An antibody approaching this site on a Cro/CI family transcriptional regulator from Burkholderiales meets helices and loops where charged, polar and nonpolar groups lie close together. Covering them strips away water, and the binder has to offer suitable partners in exchange. All structures and effects described here are model predictions, and none has been checked by experiment.

Target sequence: MEKLLAYLNSLQKAPRQRFVERCNTSEAYLRKAISKGQRLGESLCIKVDRESGGAVRCEDLRPDVDWAYLRDAPLPQAMQEVAHG

Starting antibody Fv: VH: QVQLQESGPGLVKPSETLSLTCTVSGYSIGGFDLWGWIRQPPGKGLEWIGSIEYTGSTYYNPSLKTRVTISVDTSKNQFSLKLSSVTAADTAVYYCARGDFIESEVTDELYLVFDIWGQGTMVTVSS VL: QSALTQPPSASGSPGQSVTISCTGTSSDVGDLNYVSWYQQHPGKAPKLMIYEVSKRPSGVPDRFSGSKSGNTASLTVSGLQAEDEADYYCSSQAGFLEQVFGGGTKLTVL

Numbering runs sequentially along each chain. Binder residues are marked heavy or light, and all others belong to the target. Each candidate is built from and compared with the template, the best design so far.

## Heavy 33

Problem: What does heavy D33Q do in CDR-H1?

Solution: Predicted affinity is about the same, so the template stays. Heavy Asp33 forms a salt bridge with Lys32, whereas neutral glutamine makes no steady contact. The bridge seems dispensable, perhaps because heavy Asp100 also pairs with that lysine.

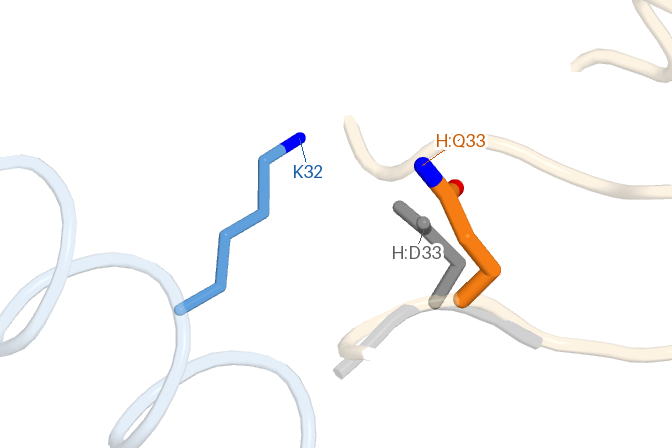
Heavy D33Q is shown near Lys32, with the old side chain gray, the new one orange and the target blue. Only one of the repeated predictions is pictured each time, with dashes for its possible hydrogen bonds; the discussion ignores those that don't recur across predictions.

## Heavy 53 and 55

Problem: How does CDR-H2 respond to heavy E53S+T55R?

Solution: Predicted affinity is far lower, and the template stands. Heavy Glu53 rests against Ala28 and hydrogen-bonds to its backbone, while heavy Thr55 touches Glu27. The candidate finds no reliable placement. Serine may be too short for that bond, or arginine too bulky despite the nearby acid.

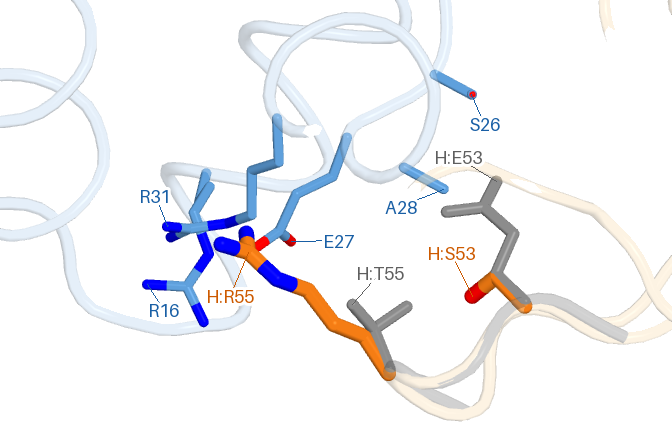
Heavy E53S+T55R is laid onto the earlier pose near Ser26, Glu27, Ala28 and Arg31.

## Heavy 32 and 107

Problem: What follows from heavy F32Y+T107L, in CDR-H1 and CDR-H3?

Solution: The pair leaves predicted affinity essentially unchanged and is not kept. Heavy Tyr32 lies against Arg31 and Lys32 just as phenylalanine does, and heavy 107 has no lasting contact as either threonine or leucine.

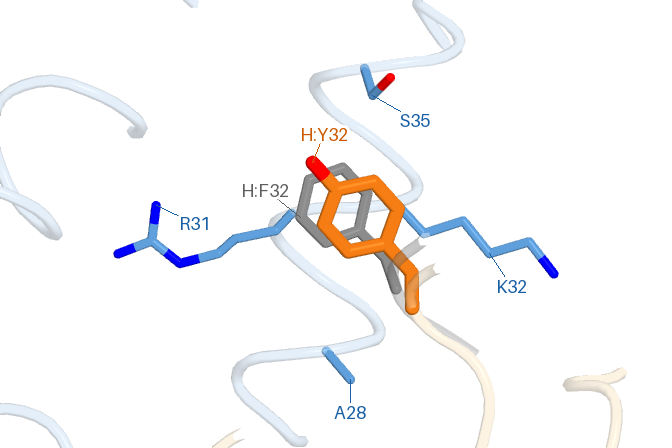
Heavy F32Y is shown beside Arg31, Lys32 and Ser35.

## Heavy 108 and light 96

Problem: How does heavy D108M + light F96T, in CDR-H3 and CDR-L3, compare?

Solution: Much lower predicted affinity rules it out. In the template, heavy Asp108 meets Ser43 and light Phe96 covers Asn24 and Thr25. The candidate's binding mode is uncertain. Methionine suits a serine hydroxyl poorly and threonine covers less than a ring, so either could be responsible.

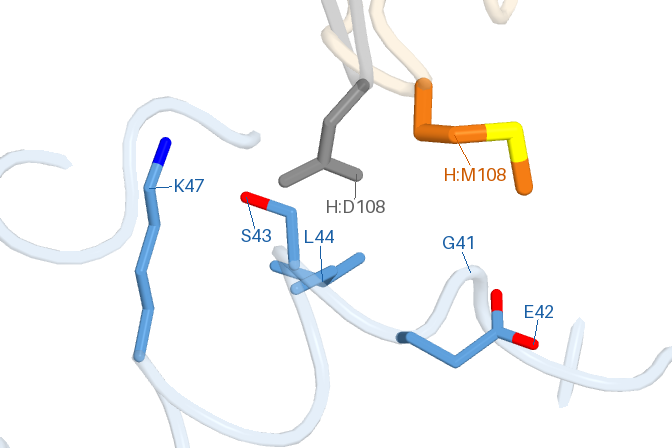
Heavy D108M is shown near Glu42, Ser43 and Leu44.

## Heavy 100 and 103

Problem: What happens when heavy D100R+E103R reverses two charges in CDR-H3?

Solution: Predicted affinity is far lower, and the template is retained. Heavy Asp100 pairs with Lys32, and heavy Glu103 hydrogen-bonds to Tyr29 and the Gly41 backbone. With the arginines, no dependable complex emerges. Plausibly, one repels the lysine and the other cannot replace glutamate as a hydrogen-bond acceptor.

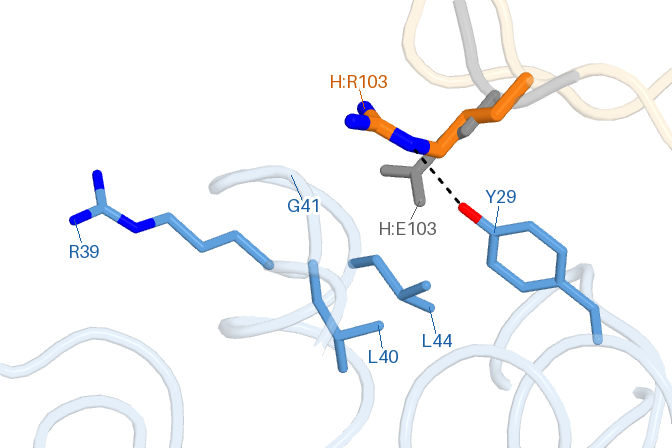
Heavy E103R is shown near Tyr29, Gly41 and Leu44.

## Heavy 100 and 110

Problem: What is the effect of heavy D100G+L110N in CDR-H3?

Solution: This candidate has much lower predicted affinity and is dropped. It cannot be placed with confidence. Glycine removes the acid facing Lys32, while polar asparagine replaces the leucine that nestles against Thr25 and Tyr29. Their separate costs are unknown.

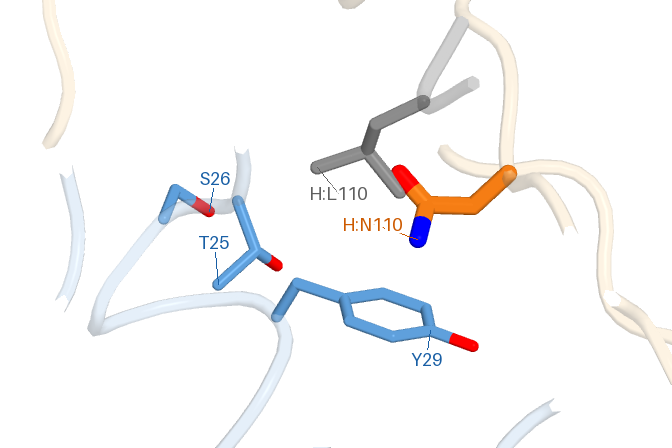
Heavy L110N is shown beside Thr25, Ser26 and Tyr29.

## Heavy 32 and 101

Problem: How does heavy F32Y+F101S fare across CDR-H1 and CDR-H3?

Solution: Predicted affinity is higher, and this becomes the template. Heavy Tyr32 keeps Arg31 and Lys32 and now reaches Ser35. Heavy 101 trades phenylalanine's packing on Ala28 and Tyr29 for hydrogen bonds to Lys32, including through backbone. The small serine may let the loop approach the lysine. Heavy F32Y brought no gain in its earlier pairing, which hints at a role for serine without isolating it.

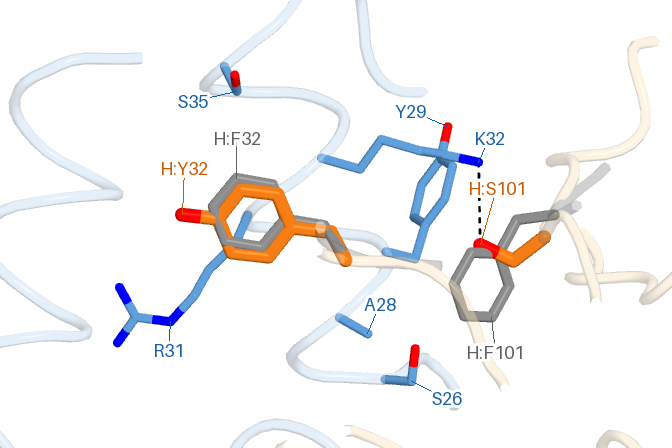
Heavy F32Y+F101S is shown around Ala28, Tyr29, Arg31, Lys32 and Ser35.

## Heavy 110

Problem: What does heavy L110M alone do in CDR-H3?

Solution: It gives lower predicted affinity, so leucine stays. Methionine retains the contacts with Thr25 and Tyr29 and adds Ser26, so lost contacts do not explain the result. Branched leucine may fit more snugly, with less flexibility to give up on binding.

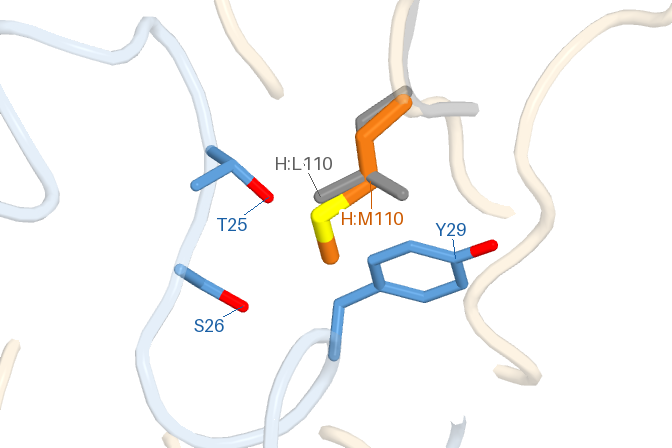
Heavy L110M is shown against Thr25, Ser26 and Tyr29.

## Heavy 54 and 103

Problem: What comes of heavy Y54F+E103K, in CDR-H2 and CDR-H3?

Solution: Predicted affinity is far lower, leaving the template in place. Heavy Tyr54 only grazes Glu27, Ala28 and Arg31, and phenylalanine settles on Ala28. Heavy Lys103 still touches Tyr29 but loses glutamate's hydrogen bonds and its packing on Leu44. That looks the likelier cause, though the substitutions come together.

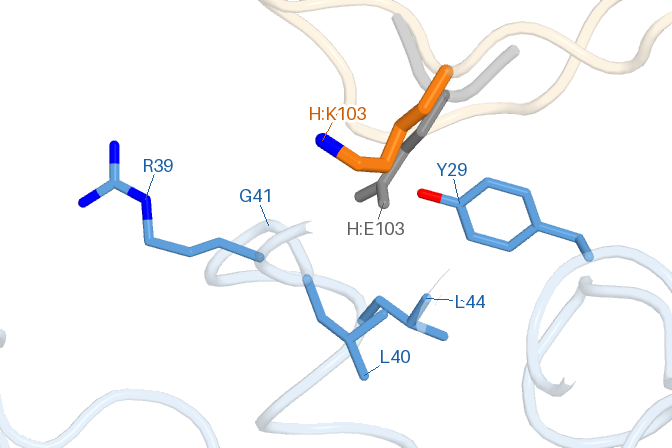
Heavy E103K is shown near Tyr29, Gly41 and Leu44.

## Heavy 53 and 103

Problem: How do CDR-H2 and CDR-H3 take heavy E53V+E103H?

Solution: The result is much lower predicted affinity, and neither substitution is kept. In the template, heavy Glu53 hydrogen-bonds to Ser26 and the Ala28 backbone, and heavy Glu103 to Tyr29 and Gly41. The candidate has no trustworthy pose. Valine's side chain cannot hydrogen-bond, and histidine probably cannot match glutamate's reach.

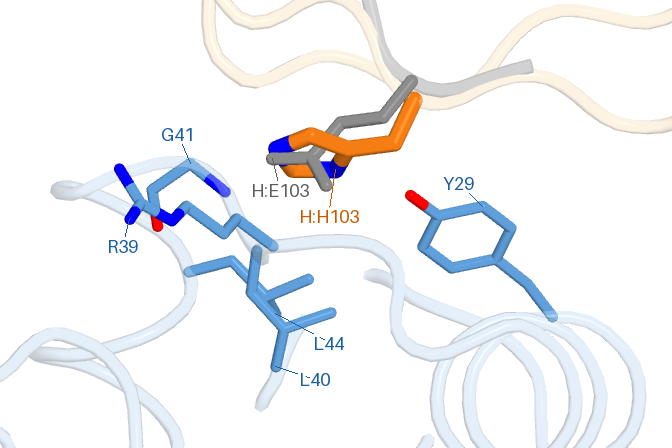
Heavy E103H is laid onto the earlier pose near Tyr29, Gly41 and Leu44.

## Heavy 103

Problem: What does heavy E103Y do by itself in CDR-H3?

Solution: Predicted affinity is lower, so glutamate remains. The ring preserves packing on Tyr29 and Leu44 but not the hydrogen bonds to Tyr29 and Gly41. Nearby, heavy Asp108 leaves Ser43 for a backbone hydrogen bond with Asn24, and heavy Glu105 meets Gly41, close to the like-charged Glu42. Packing apparently makes up for only part of glutamate's role.

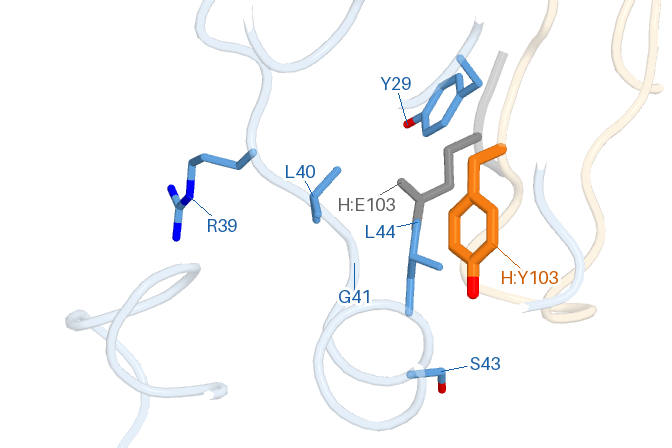
Heavy E103Y is shown beside Tyr29, Gly41, Ser43 and Leu44.

## Heavy 100 and 103 again

Problem: What happens in CDR-H3 with heavy D100S+E103L?

Solution: Far lower predicted affinity leaves the template unchanged. No convincing arrangement is found. Serine cannot form the salt bridge to Lys32, and leucine offers no side-chain hydrogen bonds to Tyr29 or Gly41. Removing these acids thus seems costly even without introducing positive charge.

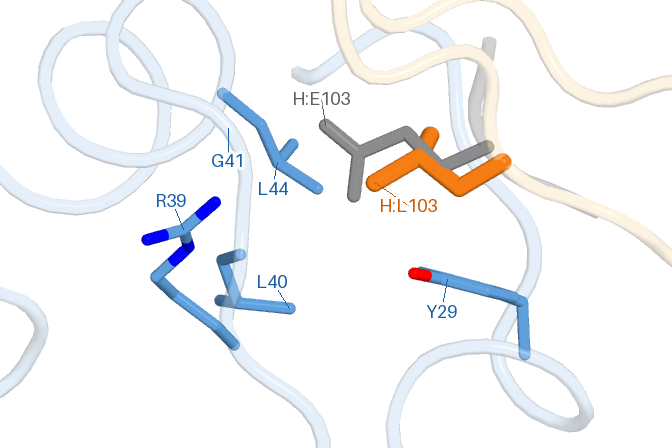
Heavy E103L is shown near Tyr29, Gly41 and Leu44.

## Heavy 102

Problem: How does heavy I102E affect CDR-H3?

Solution: Predicted affinity is higher, and the substitution joins the template. Isoleucine has no steady target contact, whereas glutamate forms a salt bridge with Lys32 and a hydrogen bond with Gln38. The gain belongs to this substitution, most likely because a carboxylate suits both of these donors.

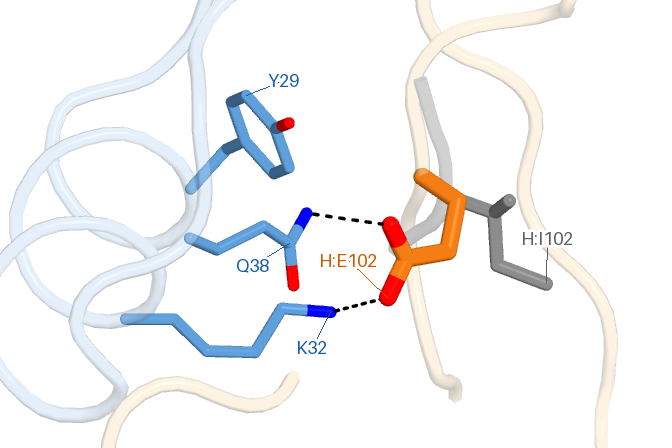
Heavy I102E is shown with Tyr29, Lys32 and Gln38.

## Heavy 32 and 100

Problem: What does heavy Y32K+D100P do to CDR-H1 and CDR-H3?

Solution: With predicted affinity much lower, the candidate is set aside. Its position on the target is unresolved. Lysine puts positive charge where heavy Tyr32 lies against Arg31, Lys32 and Ser35, which may cause repulsion. Proline removes heavy Asp100's salt bridge to Lys32 and could also distort the loop.

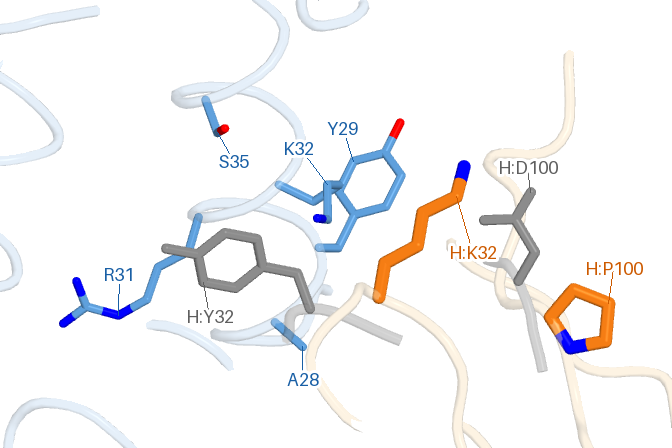
Heavy Y32K+D100P is shown near Arg31, Lys32 and Ser35.

## Heavy 32 and 54

Problem: How does heavy Y32R+Y54R fare in CDR-H1 and CDR-H2?

Solution: Predicted affinity is far lower, so both tyrosines stay. The antibody adopts a different pose. Heavy 32 leaves Arg31, Lys32 and Ser35, forming a salt bridge with Glu42 and a backbone hydrogen bond with the like-charged Arg39. Heavy 54 loses its hydrogen bond to Arg31 and finds no stable partner. Repulsion from the basic helix may drive the move.

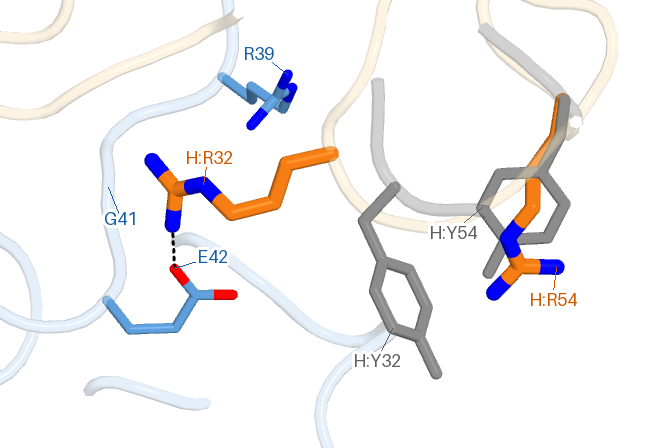
Heavy Y32R+Y54R is shown near Arg39, Gly41 and Glu42, with the old binder laid onto the new pose.

## Heavy 103 again

Problem: What is the effect of heavy E103R alone in CDR-H3?

Solution: Predicted affinity is much lower, and the template holds. Arginine touches Tyr29 and Gly41 but hydrogen-bonds to neither, and Leu44 contact disappears. Heavy Asp108 also loses its hydrogen bond to Ser43 and meets Gly41. One substitution suffices for a large loss, consistent with this spot needing a well-placed acceptor.

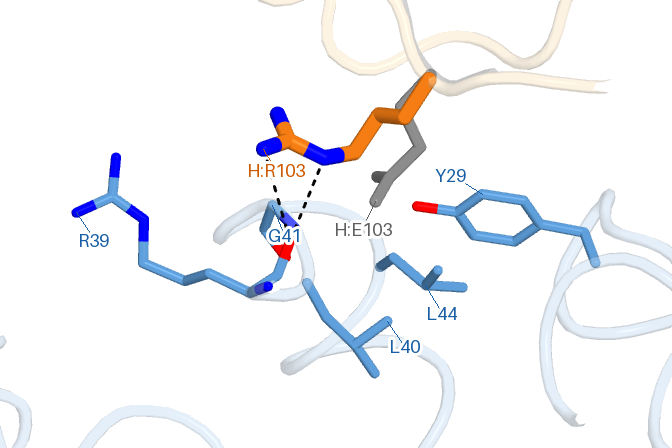
Heavy E103R is shown against Tyr29, Gly41 and Leu44.

## Heavy 31 and light 93

Problem: What follows from heavy G31S + light Q93R, in CDR-H1 and CDR-L3?

Solution: The pair gives higher predicted affinity and enters the template. Neither position makes steady target contact before or after, so contacts do not explain the gain. An effect on loop shape is possible, but neither substitution can be credited separately.

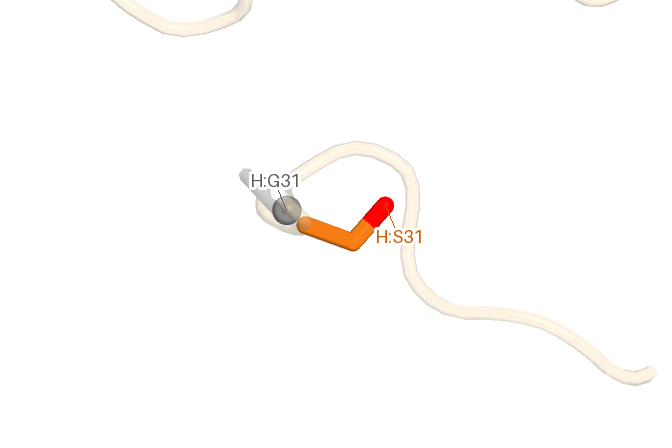
Heavy G31S is shown with no target residue close enough to draw.

## Heavy 101 and light 96

Problem: How does heavy S101F + light F96Y, in CDR-H3 and CDR-L3, compare?

Solution: Predicted affinity is far lower, and the template is kept. Heavy Phe101 lies on Ser26 and Tyr29, giving up serine's backbone hydrogen bond with Lys32. Light Tyr96 keeps Asn24, adds Glu21 and swaps packing on Thr25 for a hydrogen bond to its backbone. Heavy Glu53 and heavy Ser57 gain hydrogen bonds to Ser26 and Gln17, respectively, but heavy Glu102 loses both Lys32 and Gln38. Either substitution may shift the interface enough to break those links.

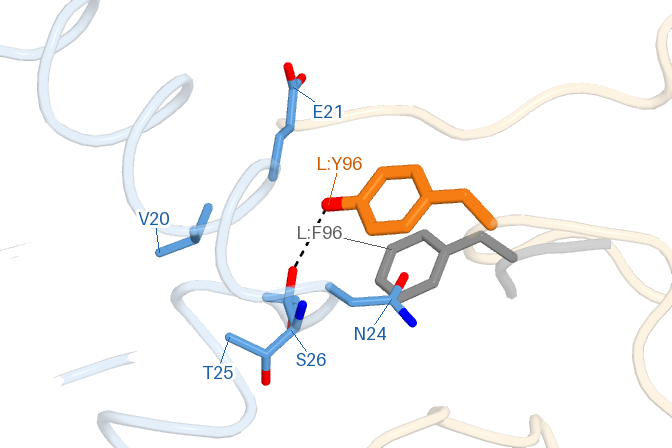
Light F96Y is shown beside Glu21, Asn24 and Thr25.

## What the target wants

The best design carries heavy G31S+F32Y+F101S+I102E and light Q93R. Its predicted affinity is far higher than the starting design's, with moderate confidence in the modelled interface.

Final sequence: VH: QVQLQESGPGLVKPSETLSLTCTVSGYSIGSYDLWGWIRQPPGKGLEWIGSIEYTGSTYYNPSLKTRVTISVDTSKNQFSLKLSSVTAADTAVYYCARGDSEESEVTDELYLVFDIWGQGTMVTVSS VL: QSALTQPPSASGSPGQSVTISCTGTSSDVGDLNYVSWYQQHPGKAPKLMIYEVSKRPSGVPDRFSGSKSGNTASLTVSGLQAEDEADYYCSSRAGFLEQVFGGGTKLTVL

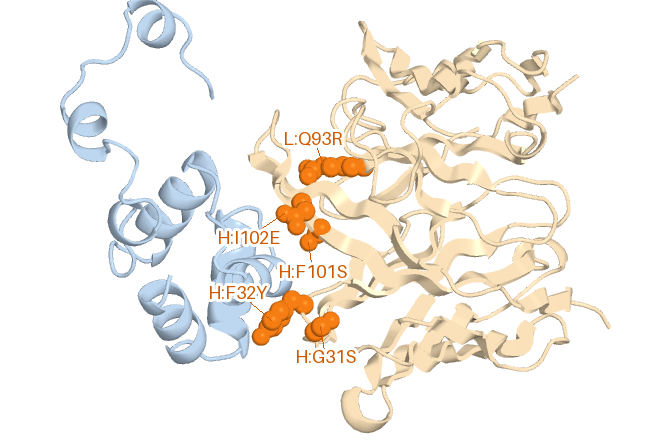
The whole final complex shows the target in pale blue, the binder in pale orange and side chains that differ from the start as orange spheres.

The predictions favor an acidic CDR-H3. The clearest evidence supports heavy Glu103, hydrogen-bonding to Tyr29 and Gly41, and heavy Glu102, facing Lys32 and Gln38. Leucine is preferred to methionine at heavy 110, against Thr25 and Tyr29.

Evidence from combined substitutions suggests keeping heavy Asp100 and a small heavy Ser101 by Lys32, an aromatic heavy 32 against Arg31 and Lys32, and heavy Tyr54 by Arg31. It also supports heavy Glu53 and heavy Thr55 by Ala28 and Glu27, heavy Asp108 by Ser43, and light Phe96 over Asn24 and Thr25. Heavy 33 tolerates losing its charge.

The predictions argue against positive side chains facing Arg31 and Lys32, against replacing heavy Glu103, and against trading established hydrogen bonds for extra packing.